Biochemist: The target is a bacterial putative pre-16S rRNA nuclease: MNHSNSTLLAFDYGQQRIGVAVGQTLVPSARPLCVLQSRQQIPDWNGISRLIQEWQPYTLIVGLPLHADGTEGMMAQAARRFARQLSGRYALPIEMIEETLSSVAASGRQRENAPKRRHTHLPIDAIAAQIILETWLAEHA

The starting minibinder is: MAGLEPNEEVYKEMTLDELEDSIEIILYRLEKAKSYPPKERKEHVEVRIKFLKTIFKVIKEKLQ

A model of the two together, with the target as the first chain:
């Protein structure tokens, strides 16, 4: 019997910015939510806490940026550290999802050759988080 | 939930204010768990008590 909490948050971790997406498992869907700015490579934990309180996710998803040959580098280790911090701060399960091409796909979706849309463009990092969450949902459908 | 374990090293890097914020969030989720079916409730409560105990241990160490 599932409690009514089917909400997920997904994170595209970067040292300067963290993209966030929200979604659900009941009617599987994901959308970009926001981009949080890090200060001196320190995540905006207040911003993350506000999102956790607002959305009350059941599980958190974090992208795992691998090298093209599938090996982990410094960014993958930083993403894993970020995932441990999330788990510790919020006592929530964390799932890692390979994001080999998510930034390229997000750039394709966000690519506007005329960047004059003053209020409607979606940040690439939040779209990358959406793709991470869509990947997780597809694997757990 | 059953495999979820606290990591003391995470808490050692946090300020007291940040640890208090984490406690508030965890307590809120513990309160929500009261309405879960009994098997789910037990699992969610036990895990979160483990996290709170670890946080309090680190807070105590920081205050000496």
């Amino acid at each position: 019997m599932n409690h009514s909490n089917s909400t997920l948050l997904a994170f595209d971790y970067g040292q300067q910015r963290i993209g966030v997406a929200v979604g659900q498992t009941l009617v599987p869907s994901a959308r970009p939510l926001c981009v949080l700015q890090s200060r001196q490579q320190i995540p905006d934990w207040n911003g993350i806490s506000r999102l956790i309180q607002e959305w009350q996710p059941y599980t958190l998803i974090v992208g795992l940026p691998l090298h093209a040959d599938g090996t982990e580098g410094m960014m993958a280790q930083a993403a894993r550290r970020f995932a441990r911090q999330l788990s510790g701060r919020y006592a929530l399960p964390i799932e890692m999802i390979e994001e080999t091409l998510s930034s390229v796909a997000a750039s394709g979706r966000q690519r506007e050759n005329a960047p004059k849309r003053r209020h409607t463009h979606l940040p690439i990092d939040a779209i990358a988080a959406q793709i991470i969450l869509e990947t997780w949902l597809a694997e757990h459908a | 939930m059953a495999g979820l374990e606290p990591n003391e090293e995470v808490y050692k890097e946090m300020t007291l204010d940040e640890l208090e914020d984490s406690i508030e969030i965890i307590l809120y989720r513990l309160e929500k768990a009261k309405s879960y079916p009994p098997k789910e409730r037990k699992e969610h409560v036990e895990v979160r008590i483990k996290f709170l105990k670890t946080i309090f241990k680190v807070i105590k160490e920081k205050l000496q």

Structural biologist: Every structure and outcome here reflects a prediction model's view of the interface, not a laboratory measurement.

Biochemist: What does F51Y do?

Structural biologist: Predicted binding is reduced. In the binder's third helix, Phe51 rests against target Ala91. Tyrosine keeps that contact and hydrogen-bonds to target Ser87, but binder Ile25 loses target Gln53. The new bond may not repay the cost of taking a hydroxyl out of water.

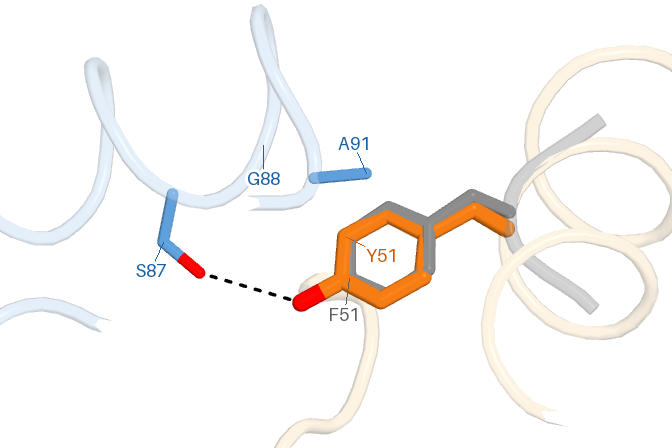
F51Y near target Ser87, Gly88 and Ala91, with the old side chain gray, the new one orange and target residues blue. These views use one predicted model apiece and draw its polar contacts as dashes; a bond that most other predictions lack is treated as absent in the text.

Biochemist: And S22Q/I25M?

Structural biologist: The modelled interface deteriorates sharply. In helix 2, Ser22 hydrogen-bonds to the backbone of target Arg89, while Ile25 lies against target Ser49, Gln53 and Tyr90. The mutant cannot be placed reliably; either longer side chain might crowd this patch.

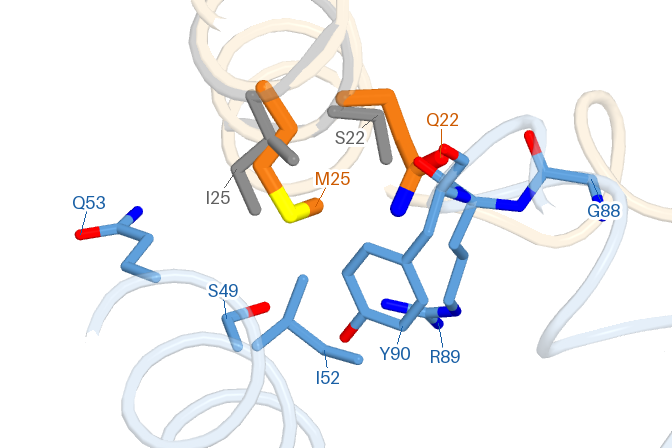
S22Q/I25M overlaid on the incumbent's pose, near target Ser49, Gln53, Arg89 and Tyr90.

Biochemist: What about Y11T/E18N?

Structural biologist: By the model, it is far less likely to bind. Tyr11, in helix 1, hydrogen-bonds to the backbone of target Gly88, and Glu18, in helix 2, forms a salt bridge with target Arg89. No convincing complex emerges, perhaps through lost reach, lost charge or both.

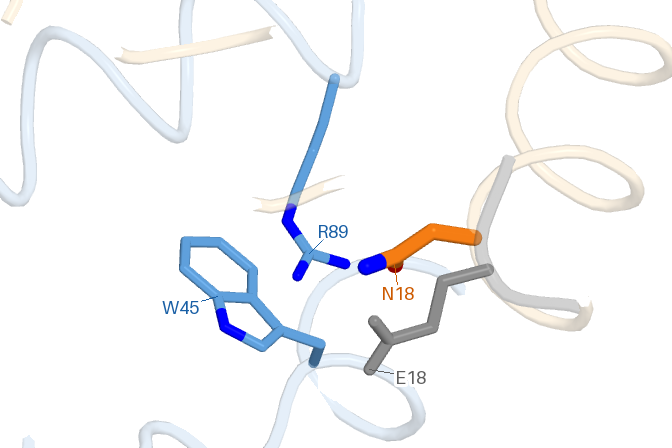
E18N overlaid on the incumbent's pose, near target Trp45 and Arg89.

Biochemist: How does E13Y fare?

Structural biologist: Predicted binding drops. Glu13, in helix 1, pairs with target Arg81, whereas the uncharged tyrosine finds no lasting partner. That suggests the salt bridge contributes.

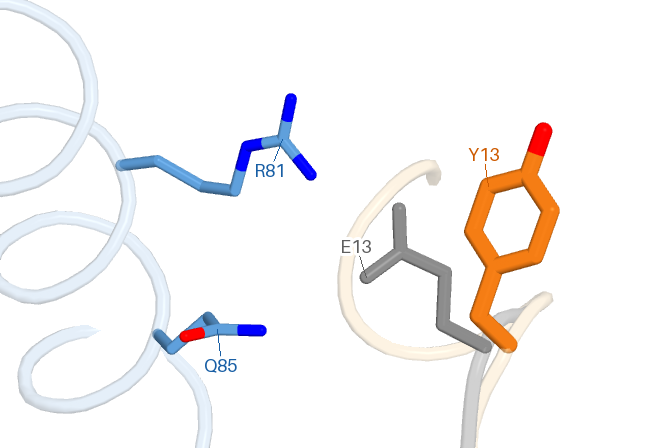
E13Y beside target Arg81 and Gln85.

Biochemist: And Y28L/P37M?

Structural biologist: Predicted binding is greatly reduced. Tyr28, in helix 2, leans on target Gln56, while the loop residue Pro37 has no regular partner. The mutant's placement is uncertain, and losing either the aromatic ring or proline's stiffness could be responsible.

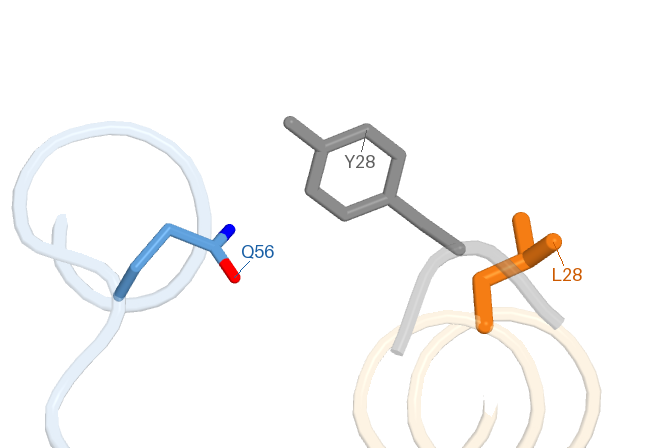
Y28L overlaid on the incumbent's pose, near target Gln56.

Biochemist: What happens with V10I/E13Q/R29F?

Structural biologist: The modelled interface deteriorates badly, leaving no dependable arrangement. In the incumbent, Val10 of helix 1 touches target Arg84 and Gln85, and Arg29 of helix 2 hydrogen-bonds to target Gln56 and the Pro57 backbone. Phenylalanine cannot make those bonds, and Gln13 lacks the charge for target Arg81, but no swap can be singled out.

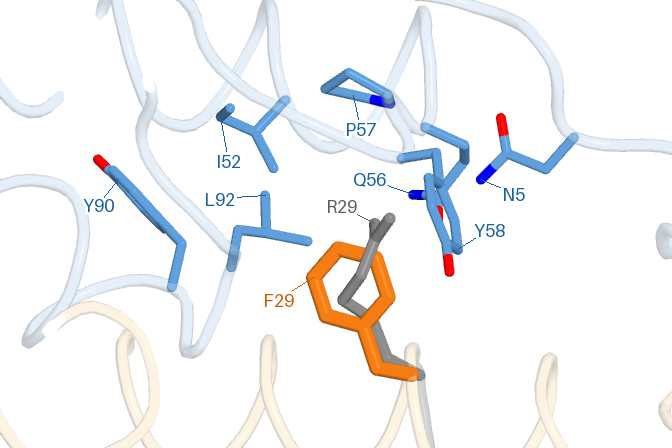
R29F overlaid on the incumbent's pose, near target Gln56, Pro57 and Leu92.

Biochemist: And E13K/Y36L?

Structural biologist: Predicted binding falls steeply, with no trustworthy fit. Lys13 would put a positive charge near target Arg81, plausibly turning attraction into repulsion. The binder also loses Tyr36, a loop residue touching target His3, so the cause is unresolved.

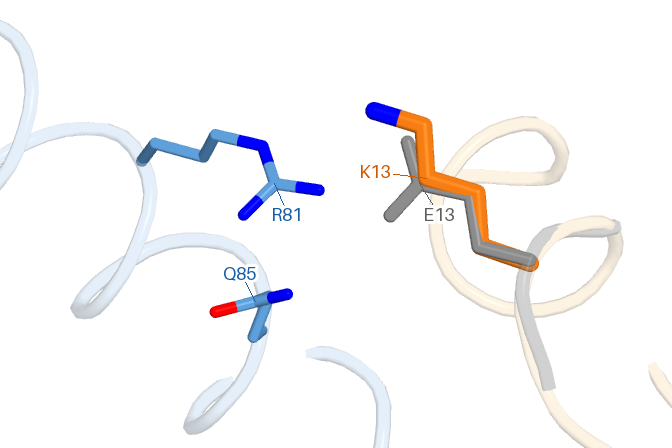
E13K overlaid on the incumbent's pose, near target Arg81 and Gln85.

Biochemist: What of L4T/E18Y/H44F?

Structural biologist: The model finds it much less likely to bind and cannot settle its position. Leu4, in the binder's opening loop, covers target Ala91, Leu92 and Pro93, while His44, in helix 3, grazes target Tyr58. Threonine offers less hydrophobic surface, and Tyr18 cannot form the salt bridge with target Arg89, though any of the swaps may contribute.

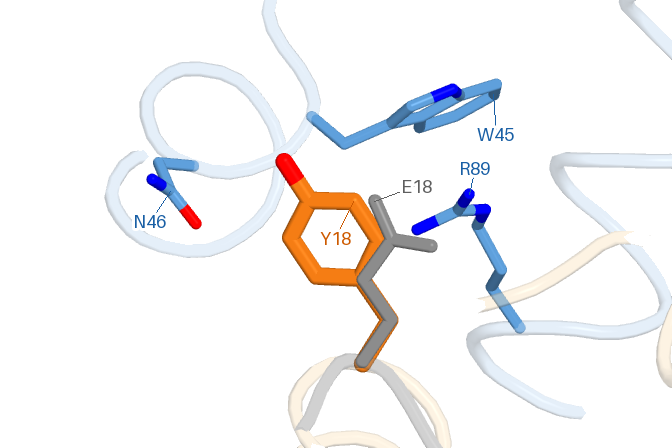
E18Y overlaid on the incumbent's pose, near target Trp45, Asn46 and Arg89.

Biochemist: How about R29L?

Structural biologist: Predicted binding is greatly improved, and this mutant replaces the starting design as the incumbent. Arginine's hydrogen bonds and its contact with target Leu92 give way to leucine packing against target Ile52. Along helix 2, binder Ile26 gains target Tyr90 and binder Lys32 gains target Gln56. Binder Tyr28 leaves that glutamine and hydrogen-bonds to the backbone of target Gln53, while binder Val10 loses target Gln85. A compact hydrophobic residue probably lets the helix seat better.

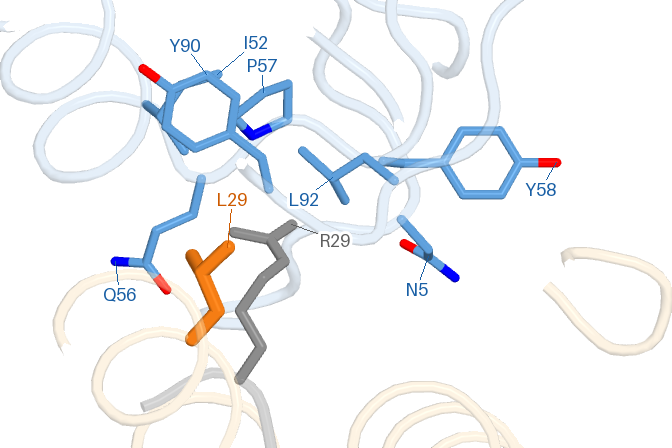
R29L among target Ile52, Gln56, Pro57, Tyr90 and Leu92.

Biochemist: On that background, what does E46D do?

Structural biologist: Predicted binding is essentially unchanged, so the incumbent stays. Neither acid at this helix 3 position engages the target consistently.

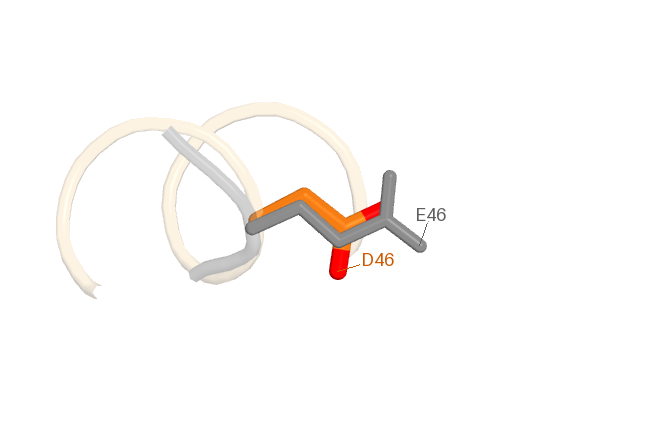
E46D, with no target residue near enough to draw.

Biochemist: And Y36F?

Structural biologist: The modelled interface is about as good as before, and the swap is not kept. Binder Tyr36 now touches target Ser4, whereas phenylalanine has no persistent partner, so this loop contact seems dispensable.

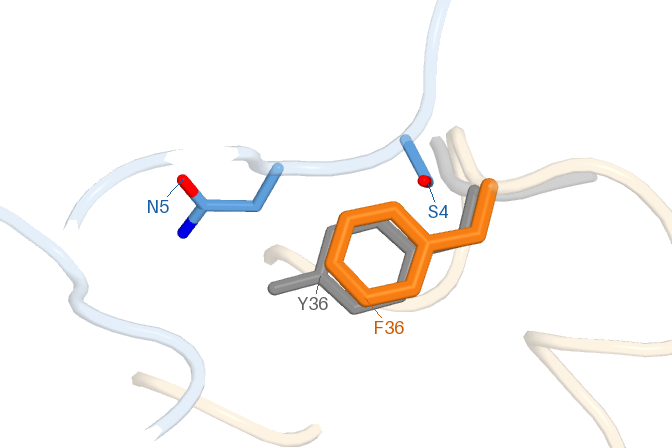
Y36F near target Ser4 and Asn5.

Biochemist: What about Y28T?

Structural biologist: It is less likely to bind, by the model. Tyrosine lies against target Gln53 and bonds to its backbone, but threonine only brushes it, and binder Ile26 loses target Tyr90. The shorter side chain apparently lacks the reach.

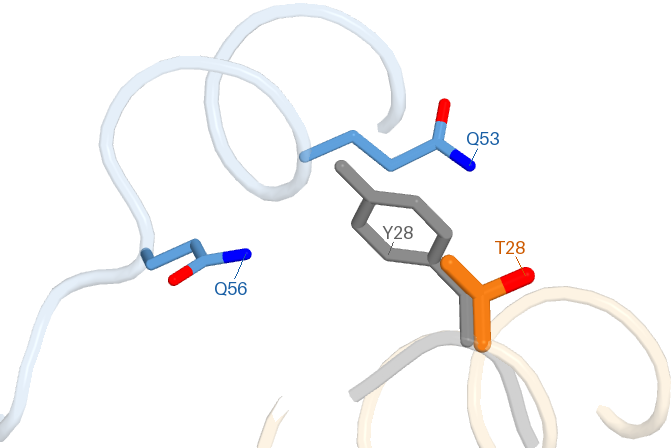
Y28T beside target Gln53 and Gln56.

Biochemist: And L4I/K32R?

Structural biologist: Predicted binding is reduced. Ile4 keeps target Leu92 and Pro93 but loses Ala91. Arg32 retains lysine's contact with target Gln56 and adds a hydrogen bond to it, as does binder Tyr28. Poorer loop packing might outweigh those bonds, but neither swap appears alone.

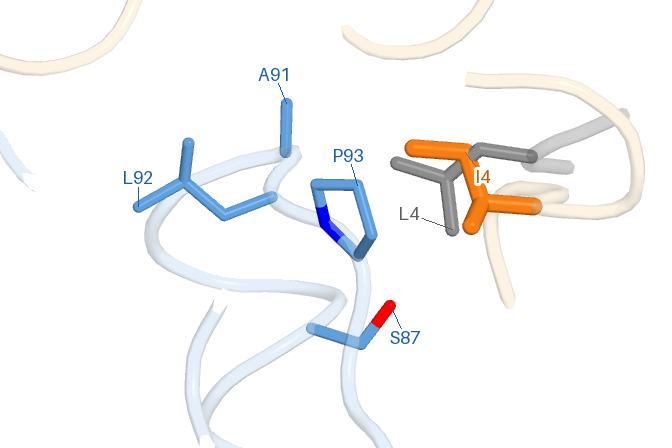
L4I near target Ala91, Leu92 and Pro93.

Biochemist: What does L4Y give?

Structural biologist: A large reduction in predicted binding. Tyrosine meets target Ala91, Leu92 and Pro93 just as leucine does, so the contacts don't explain it.

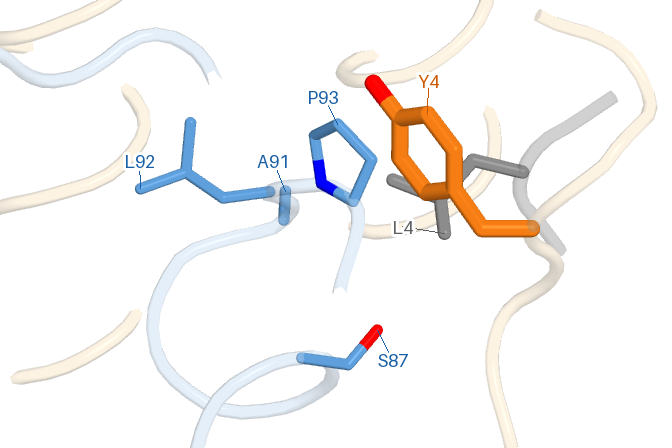
L4Y near target Ala91, Leu92 and Pro93.

Biochemist: And L4F?

Structural biologist: The modelled interface deteriorates, though less than with tyrosine. Phenylalanine keeps leucine's partners; elsewhere, binder Leu29 gains target Gln56 and binder Ile25 loses target Gln53. I infer that leucine's shape matters here, beyond being hydrophobic.

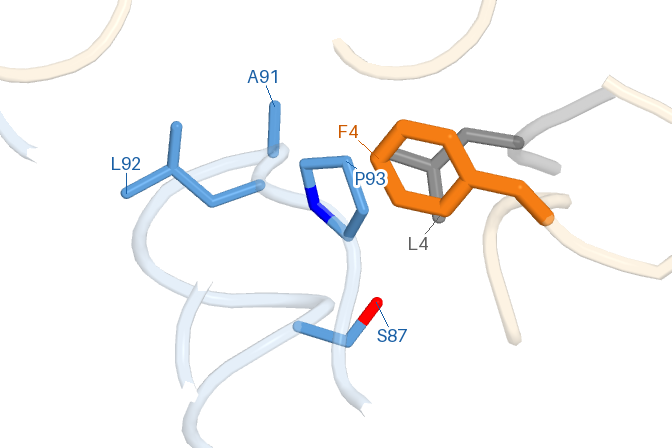
L4F near target Ala91, Leu92 and Pro93.

Biochemist: How does F51L fare?

Structural biologist: Predicted binding is severely reduced. The incumbent's Phe51 covers target Gly88 and Ala91, and with leucine no credible complex appears. Such small residues leave the backbone accessible, which may suit a broad, flat ring.

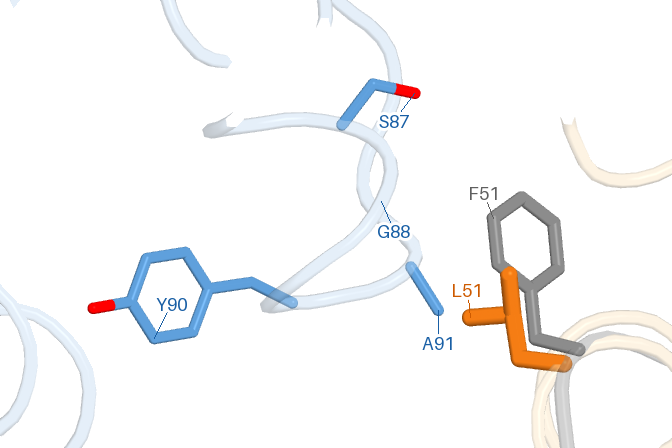
F51L overlaid on the incumbent's pose, near target Gly88 and Ala91.

Biochemist: And N7I/M14R/I26L?

Structural biologist: By the model, binding is far less likely, and the docking is uncertain. In the incumbent's loops, Asn7 skims target Arg84 and Met14 lies on target Arg89, while Ile26 in helix 2 meets target Tyr90 and Ala91. Arg14 may be repelled by this arginine-rich surface, but the other swaps could matter too.

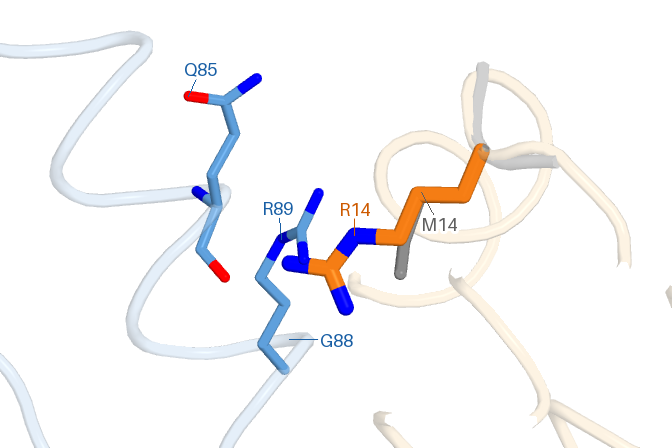
M14R overlaid on the incumbent's pose, near target Gln85, Gly88 and Arg89.

Biochemist: What about N7D/V10I/L27S?

Structural biologist: The modelled interface improves, and all three swaps join the incumbent. Asp7, like asparagine, only skims target Arg84, but brings a complementary charge. Ile10 keeps valine's contact with that arginine and also reaches target Gln85. Position 27, in helix 2, has no stable partner either way. Binder Tyr28 gains packing and a hydrogen bond with target Gln56, while binder Arg48 loses its bond to the backbone of target Ala91. Charge and packing may both help, but the credit cannot be divided.

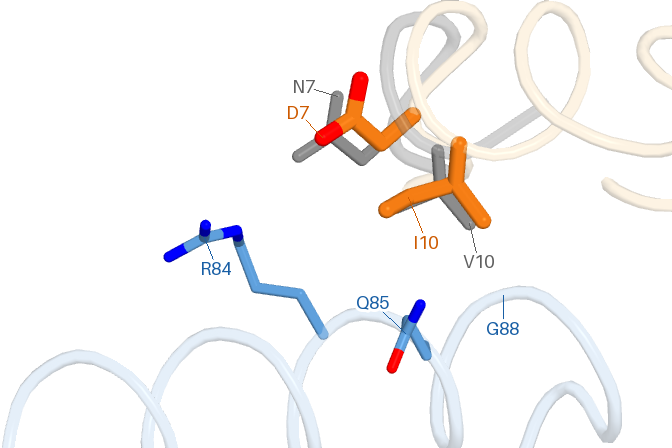
N7D/V10I near target Arg84, Gln85 and Gly88.

Biochemist: And M14F/K34L?

Structural biologist: Predicted binding is improved, making this the incumbent. Phe14 keeps methionine's contact with target Arg89 and adds Gln85, while position 34, in helix 2, has no regular contact before or after. Binder Ser22 and Tyr28 lose their bonds to the target backbone, and Tyr28 stops packing against target Gln56. Aromatic rings often sit well against arginine, so Phe14 is a plausible cause, though K34L may contribute.

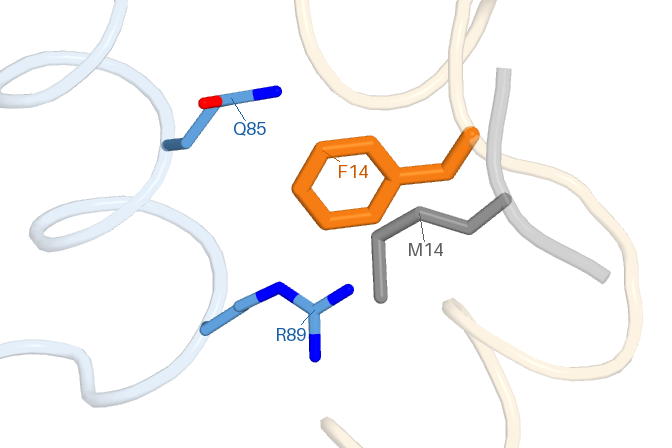
M14F beside target Gln85 and Arg89.

Biochemist: Which design is best overall?

Structural biologist: The one carrying N7D/V10I/M14F/L27S/R29L/K34L: MAGLEPDEEIYKEFTLDELEDSIEIISYLLEKALSYPPKERKEHVEVRIKFLKTIFKVIKEKLQ

Its predicted binding is greatly improved over the start, and its interface is modelled with confidence, with binder Asp7 now forming a salt bridge to target Arg84.

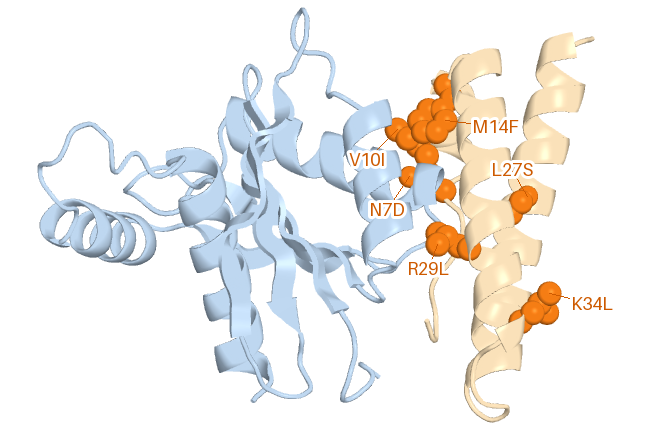
The final complex, with the target pale blue, the binder pale orange and side chains that differ from the start as orange spheres.

Biochemist: So what does this target want from a binder?

Structural biologist: The predictions favor acids facing its arginines: binder Asp7, Glu13 and Glu18 opposite target Arg84, Arg81 and Arg89, respectively, with binder Ile10 and Phe14 packing alongside. Of those, only Glu13 is supported by a single swap.

They also favor closely fitted hydrophobic side chains: Leu29 against target Ile52 and Tyr90, Leu4 against target Leu92 and Pro93, and Phe51 over target Ala91, plus Tyr28 reaching target Gln53. Binder Tyr11, Ser22, Ile25 and Ile26 look worth keeping, though that evidence comes from combined swaps.

They disfavor aromatic rings at binder position 4, leucine or tyrosine at 51, threonine at 28, arginine at 29 and, probably, positive charge facing the target's arginines. In these predictions, extra hydrogen bonds are no substitute for a side chain that fits.